Mutating a minibinder against a Rhizoctonia solani velvet domain protein

The starting design is a helical minibinder of 68 residues, modelled with its second and third helices lying across strands and loops of a velvet domain-containing protein from Rhizoctonia solani. Every structure and binding verdict here comes from computation, not experiment.

Target sequence: MSNNFVTYPGIQEMYIGKPIPNVSGPFAGRTIRSQLEECQKPDLGRKFAKRDRRPVDPPPVIRLRMFEVLDEGTENQREEELPAESIETIGLVAHVDLFAAKPPPRTGFGSLEGAMQISPNSEYNSYNRGIGGQQDQIDESLLVVDENEVLTSAAFGSTFAHAVTIRDLKGESVVYFVFPDISVKIEGHFVLRYRCCNLRSRVAGSDDVPIMAELRR

Starting binder: SKERLRRLVRRLLREDKELTSSQKDKAEEVMMKLIDKYGDQISEEELKDQFPNLVKVMKYWFPFDTDN

Here is the predicted structure of the unmutated complex.
């Protein structure tokens, strides 16, 4: 009867970075918002030789933070961050995807005719990649992620990680995802996208596992 | 025991008809790491109950594995 279709395509993506009202798993009955933070950025955004198979250095390290939404819908609604030691990590997993970062297609040549006769097949032409992209002069702030061009097959190593809780020197715990052996075998500019979920969690009205949070770098 | 959990995972994946062979290999890797780290805290019943969620996540994360 309802005309609300928010559960349509992308049901798993409906809650990214938003409060999830859990009906099963370790947080059943609780509404949890999750956030991913980059603690260690790999050296990306410069060329990778096709024969260079070494893992990215330093390896990516991504922190997970969770916040419980309390008294939702009341005047006392608030969020409280969960201590890392209270976060059950069993079933918490993250996956990384690789996307191309390209200059905007309409502004790359200022509407000049220089690239007008370049067909999609000429994209395989090496001189067009070197010239058309203006690699030496590309301002990274102008790059646009093409979410339809998923390049994860060009990433070597394990593209998923299980959460771990690590105590720092002060005895404080932090939940991390570490990707120690990821390498990229194609040249260009890339963005890594991290997404995490809990294999044990469900929300009401959905058979899908909700994605808890996302981070793009 | 952890070894019983590993055998259960292999059986569930072998009998599964939704995942491709490549997706099953990745699912096995995920579950073996889970068992290695937390196997003393997981019952066989919990693992069976959550297996459908594993299947859904594998299909979502690895949609381009194989020609499916």
């Amino acid at each position: 009867m309802s005309n609300n279709f928010v559960t349509y395509p992308g049901i798993q993506e409906m809650y990214i970075g938003k409060p999830i009202p859990n009906v099963s798993g370790p947080f059943a009955g609780r509404t949890i918002r999750s956030q991913l933070e980059e603690c260690q950025k790999p050296d990306l955004g410069r060329k990778f030789a096709k024969r260079d198979r070494r893992p990215v250095d330093p390896p990516p390290v991504i922190r997970l933070r969770m916040f419980e939404v309390l008294d939702e819908g009341t005047e006392n609604q608030r969020e409280e961050e969960l201590p890392a030691e209270s976060i059950e990590t069993i079933g918490l997993v993250a996956h990384v995807d690789l996307f191309a970062a390209k200059p905007p297609p309409r502004t790359g040549f200022g509407s000049l005719e220089g690239a007008m006769q370049i067909s999609p097949n000429s994209e395989y032409n090496s001189y067009n990649r070197g010239i058309g992209g203006q690699q030496d002069q590309i301002d990274e702030s102008l790059l646009v992620v093409d979410e339809n061009e998923v390049l994860t097959s060009a990433a070597f190593g394990s593209t998923f990680a299980h959460a771990v809780t690590i105590r720092d020197l002060k005895g404080e715990s932090v939940v991390y995802f570490v990707f120690p052996d990821i390498s990229v075998k194609i040249e260009g500019h890339f963005v890594l996208r991290y997404r995490c979920c809990n294999l044990r969690s469900r929300v009401a009205g959905s058979d899908d596992v909700p994605i808890m949070a996302e981070l793009r770098r | 025991s952890k070894e019983r959990l590993r055998r259960l995972v292999r059986r569930l994946l072998r009998e599964d008809k939704e995942l491709t062979s490549s997706q099953k290999d990745k699912a096995e890797e995920v579950m073996m790491k889970l068992i290695d780290k937390y196997g003393d805290q997981i019952s066989e019943e919990e693992l069976k109950d959550q297996f459908p969620n594993l299947v859904k996540v594998m299909k979502y994360w690895f949609p381009f594995d194989t020609d499916n």

On binder helix 2, E29, V30 and K33 gather around the target's F160, L34 rests on target H162, and Y38 reaches the target loop carrying T89 and I90. Helix 3 runs from binder Q50 and N53, beside target L199, R200 and R202, through V57 to Y60 and W61. Binder W61 and the following loop residue, F62, both meet the target's H95. Each step mutates the best design so far, the baseline, and is judged against it.

Step 1. V57W is a poorer predicted binder. The valine on binder helix 3 fits against target C197, L199 and V209, whereas the tryptophan variant cannot be placed with confidence. An indole is probably too large for this hydrophobic spot.

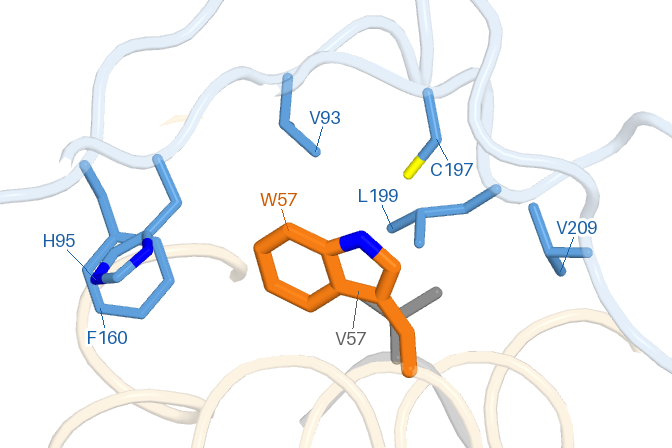
V57W beside target C197, L199 and V209, with the old side chain in gray, the new one in orange and target residues in blue. Throughout, dashed lines are the polar contacts of just the one model drawn; the text counts only contacts that most of the models share.

Step 2. Y60W leaves predicted binding about level, so the tyrosine stays. Y60 lies against target Q12, E13 and I211 and hydrogen-bonds to E13 and R195. Tryptophan touches the same residues but hydrogen-bonds to Q12 instead, while binder Y38 gains a bond to the target's A163 backbone. The tyrosine's particular hydrogen bonds appear replaceable.

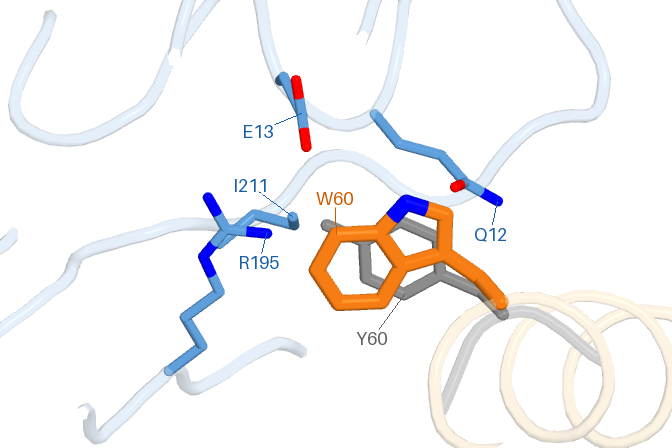
Y60W with target Q12, E13, R195 and I211.

Step 3. V30I/F62I gives a poorer predicted binder. In the baseline, V30 leans on target F160 and F62 on target H95; the double mutant has no reliable placement. Both sites stay hydrophobic, which suggests that shape matters, but either mutation could be responsible.

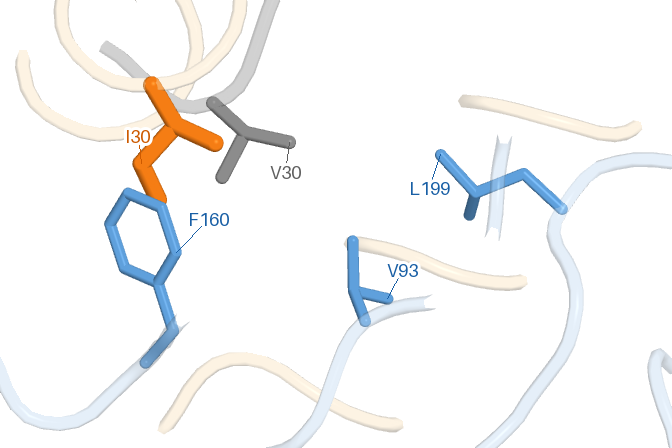
V30I, with the variant superposed on the baseline pose, near target V93, F160 and L199.

Step 4. With L34V/Y60N, the design is a poorer predicted binder, and its position on the target becomes uncertain. Valine shortens the side chain that reaches target H162, and asparagine removes the ring that covers target Q12, E13 and I211. Lost nonpolar surface is a plausible cause, though the two effects cannot be separated.

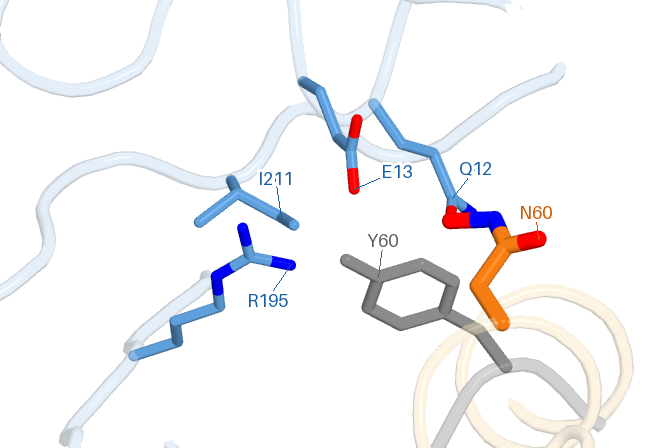
Y60N with target Q12, E13, R195 and I211.

Step 5. W61N also makes a poorer predicted binder. The indole spreads over target V93, A94, H95 and C197, and without it no dependable complex emerges. A small polar amide presumably cannot cover this largely nonpolar patch of sheet.

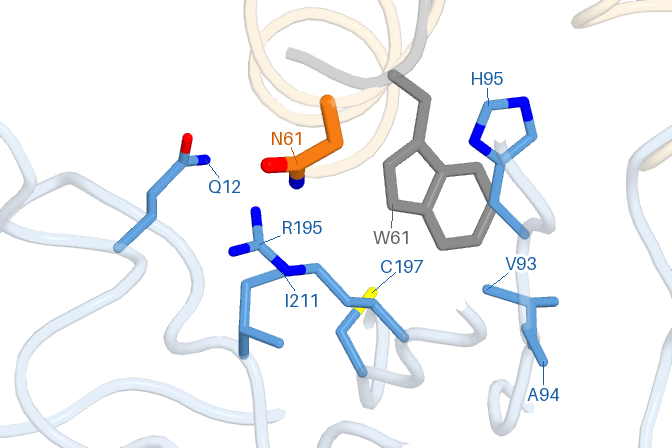
W61N, overlaid on the baseline pose, among target V93, A94, H95 and C197.

Step 6. F62V is a poorer predicted binder. The phenylalanine, just beyond binder helix 3, rests against the ring of target H95, while the valine variant finds no convincing fit. Valine is hydrophobic but may lack the reach and flat face this contact needs.

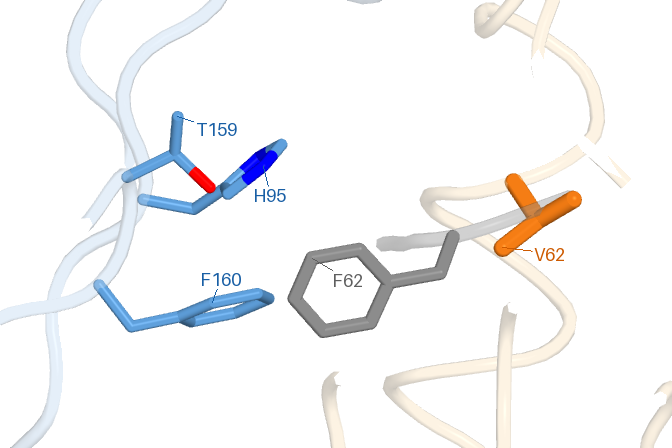
F62V near target H95, T159 and F160.

Step 7. F62Q likewise yields a poorer predicted binder, with its docking unresolved. Glutamine is longer than valine and can hydrogen-bond, yet it does not substitute for the ring against target H95. Together, these substitutions suggest a preference for an aromatic side chain.

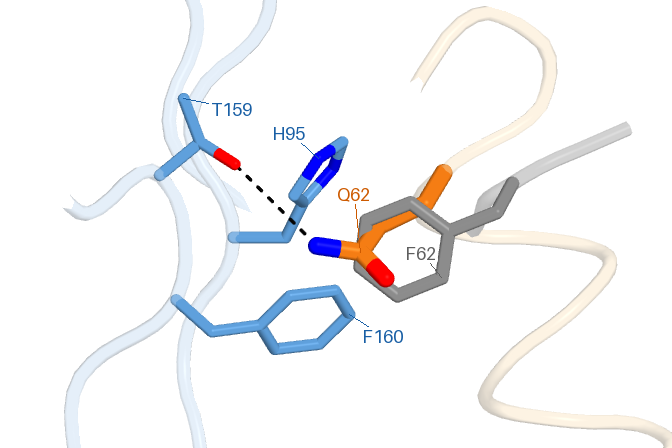
F62Q near target H95, T159 and F160.

Step 8. K33Y produces a poorer predicted binder. The lysine on binder helix 2 lies against target F160, a seemingly natural partner for another ring, but the tyrosine variant has no trustworthy pose. The contacts do not say why; the lysine's flexibility or charge may matter.

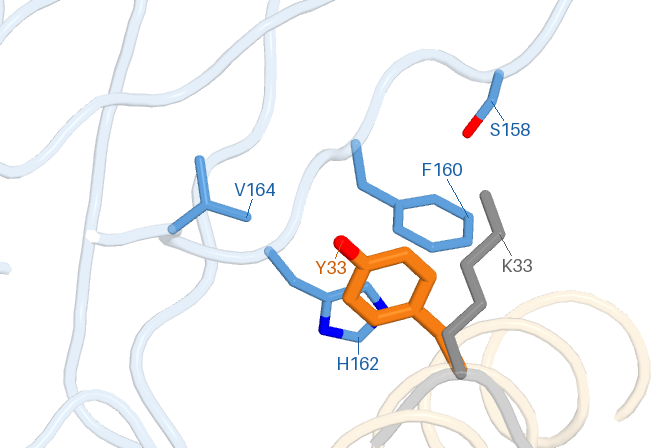
K33Y with target S158, F160, H162 and V164.

Step 9. N53Y is a poorer predicted binder. The asparagine on binder helix 3 hydrogen-bonds to the target's L199 backbone and to R202, and touches V209. With tyrosine the binding mode is uncertain, probably because a bulky ring cannot reproduce the close polar fit of an amide.

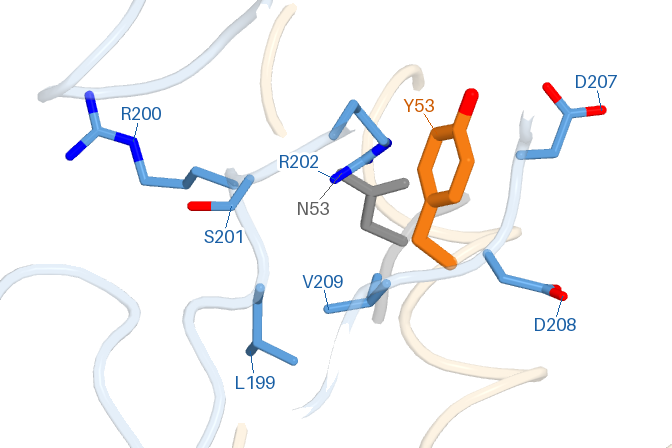
N53Y beside target L199, R202 and V209.

Step 10. Y60E turns the design into a poorer predicted binder, with no well-defined complex. Glutamate might pair with target R195, but it gives up the ring's packing on target I211 and brings a negative charge near target E13. Either cost could explain the result.

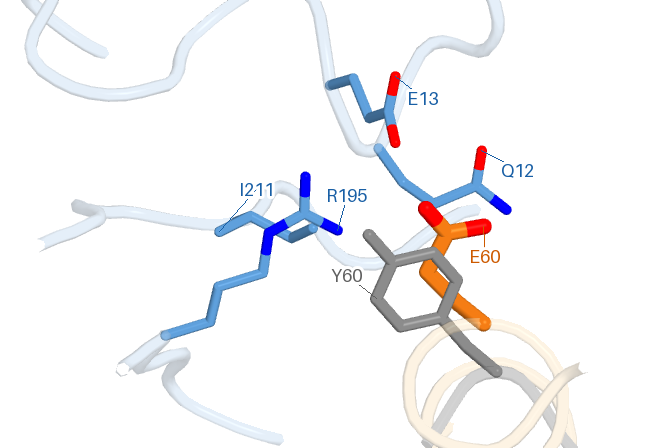
Y60E with target Q12, E13, R195 and I211.

Step 11. P52E is a far better predicted binder and becomes the baseline. Neither proline nor glutamate at this helix 3 position touches the target consistently, so the effect appears indirect. Binder Q50, N53 and L54 now pack against target L199. Meanwhile binder V57 leaves L199, E29 leaves target F160, and Y60 loses its hydrogen bond to target R195. Proline lacks a backbone amide hydrogen and constrains a helix, so replacing it may let this stretch settle around L199.

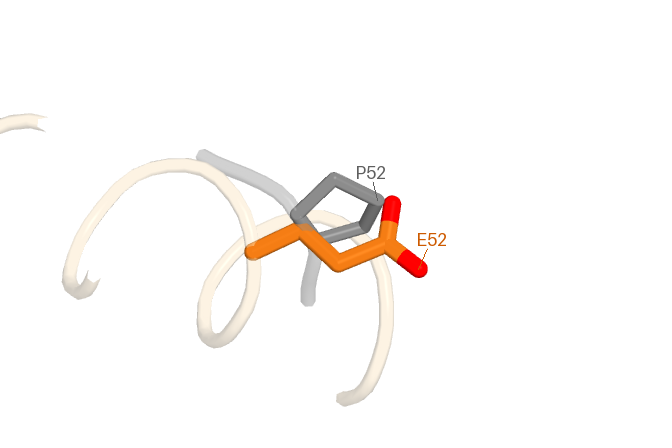
P52E, with no target residue near enough to draw.

Step 12. V57N/K59I is a far poorer predicted binder, and the model no longer settles on a pose. Baseline V57 sits on target C197 and V209, whereas K59 has no regular partner on the target. Putting a polar amide on that hydrophobic patch is the likelier problem, although the pair does not isolate it.

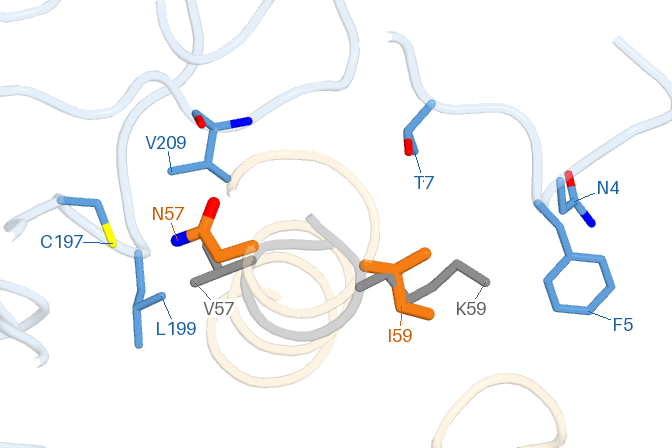
V57N/K59I, superposed on the baseline pose, with target N4, F5, T7, C197, L199 and V209.

Step 13. D25R/Q50M makes a better predicted binder, and both mutations are carried forward. Position 25, on binder helix 2, has no lasting target contact before or after. On helix 3, methionine keeps the glutamine's contacts with target L199 and R200 and also reaches target I90, a sensible setting for a flexible nonpolar chain. Binder D49 gains a salt bridge to target R202, while E46 loses one to target R200 and K56 stops packing on target D207. The methionine offers the more visible explanation, but the charge reversal at 25 could contribute.

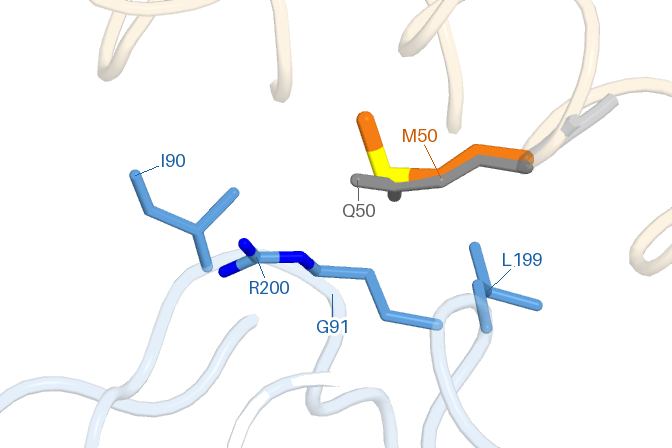
Q50M with target I90, G91, L199 and R200.

Step 14. Y38L/I42L is a poorer predicted binder. At the end of binder helix 2, leucine still meets target I90 but cannot make the tyrosine's hydrogen bond to target T89. In the following loop, L42 only grazes I90, where isoleucine made proper contact. Binder Q41 also slips off I90, and K26 and W61 leave target F160, though K56 regains its packing on target D207. The hold on the T89–I90 loop seems to loosen, through either mutation or both.

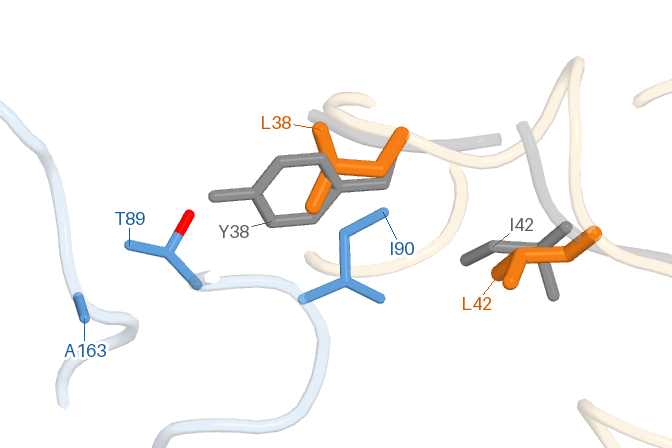
Y38L/I42L beside target T89, I90 and A163.

Step 15. I35V makes essentially no difference to predicted binding and is not kept. Neither side chain at this helix 2 position engages the target steadily. Binder K33 picks up a contact with target H162, without evident benefit.

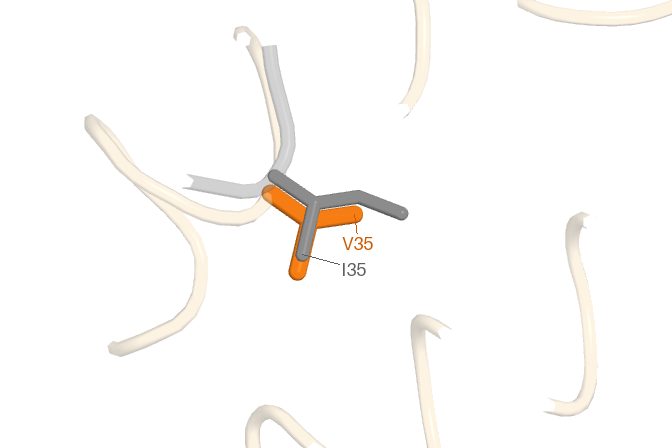
I35V, with no target residue within drawing range.

Step 16. Y60L is a better predicted binder and takes over as the baseline. Leucine retains the packing on target Q12 and I211, gives up both the contact and the hydrogen bond with target E13, and reaches target Y8. Alongside it, binder K56 packs on target V209, and the W61 backbone hydrogen-bonds to target R195. Given that tryptophan was tolerated and glutamate was not, this site seems to need nonpolar surface more than an aromatic ring or a hydroxyl.

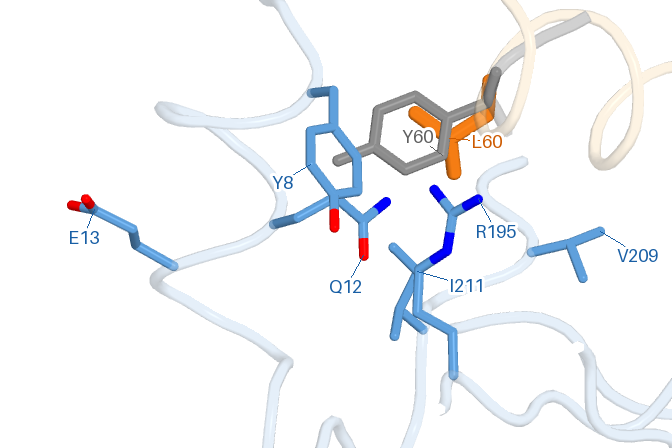
Y60L with target Y8, Q12, E13, R195 and I211.

The best design overall carries D25R/Q50M/P52E/Y60L. It is a far better predicted binder than the starting design, and its interface is modelled with confidence.

Final binder: SKERLRRLVRRLLREDKELTSSQKRKAEEVMMKLIDKYGDQISEEELKDMFENLVKVMKLWFPFDTDN

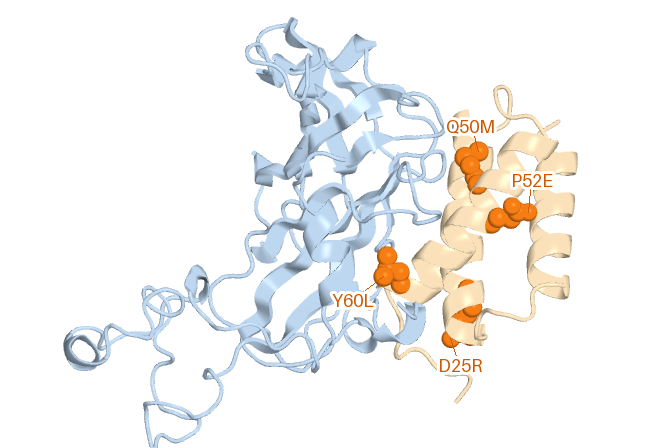
The whole final complex, with the target in pale blue, the binder in pale orange and the side chains that differ from the start as orange spheres.

For this target, the predictions favor a closely fitted hydrophobic face on binder helix 3. Tryptophan at 61 covers target H95, R195, C196, C197 and I211, with phenylalanine at 62 against target H95 and F160. A compact valine at 57 suits target C197 and V209, and leucine at 60 suits target Y8, Q12 and I211. Around target L199, the preferred arrangement has methionine at 50 (tested only together with arginine at 25), leucine at 54 and a hydrogen-bonding asparagine at 53, with glutamate in place of proline at the non-contacting position 52.

On the helix 2 side, the predictions favor keeping V30 and L34 against target F160 and H162, K33 where it hydrogen-bonds to target S158, and Y38 and I42 on the target's T89–I90 loop, although all but K33 were changed only in pairs. They argue against large aromatics at binder positions 33, 53 and 57, a negative charge at 60, and smaller or polar replacements for the rings at 61 and 62.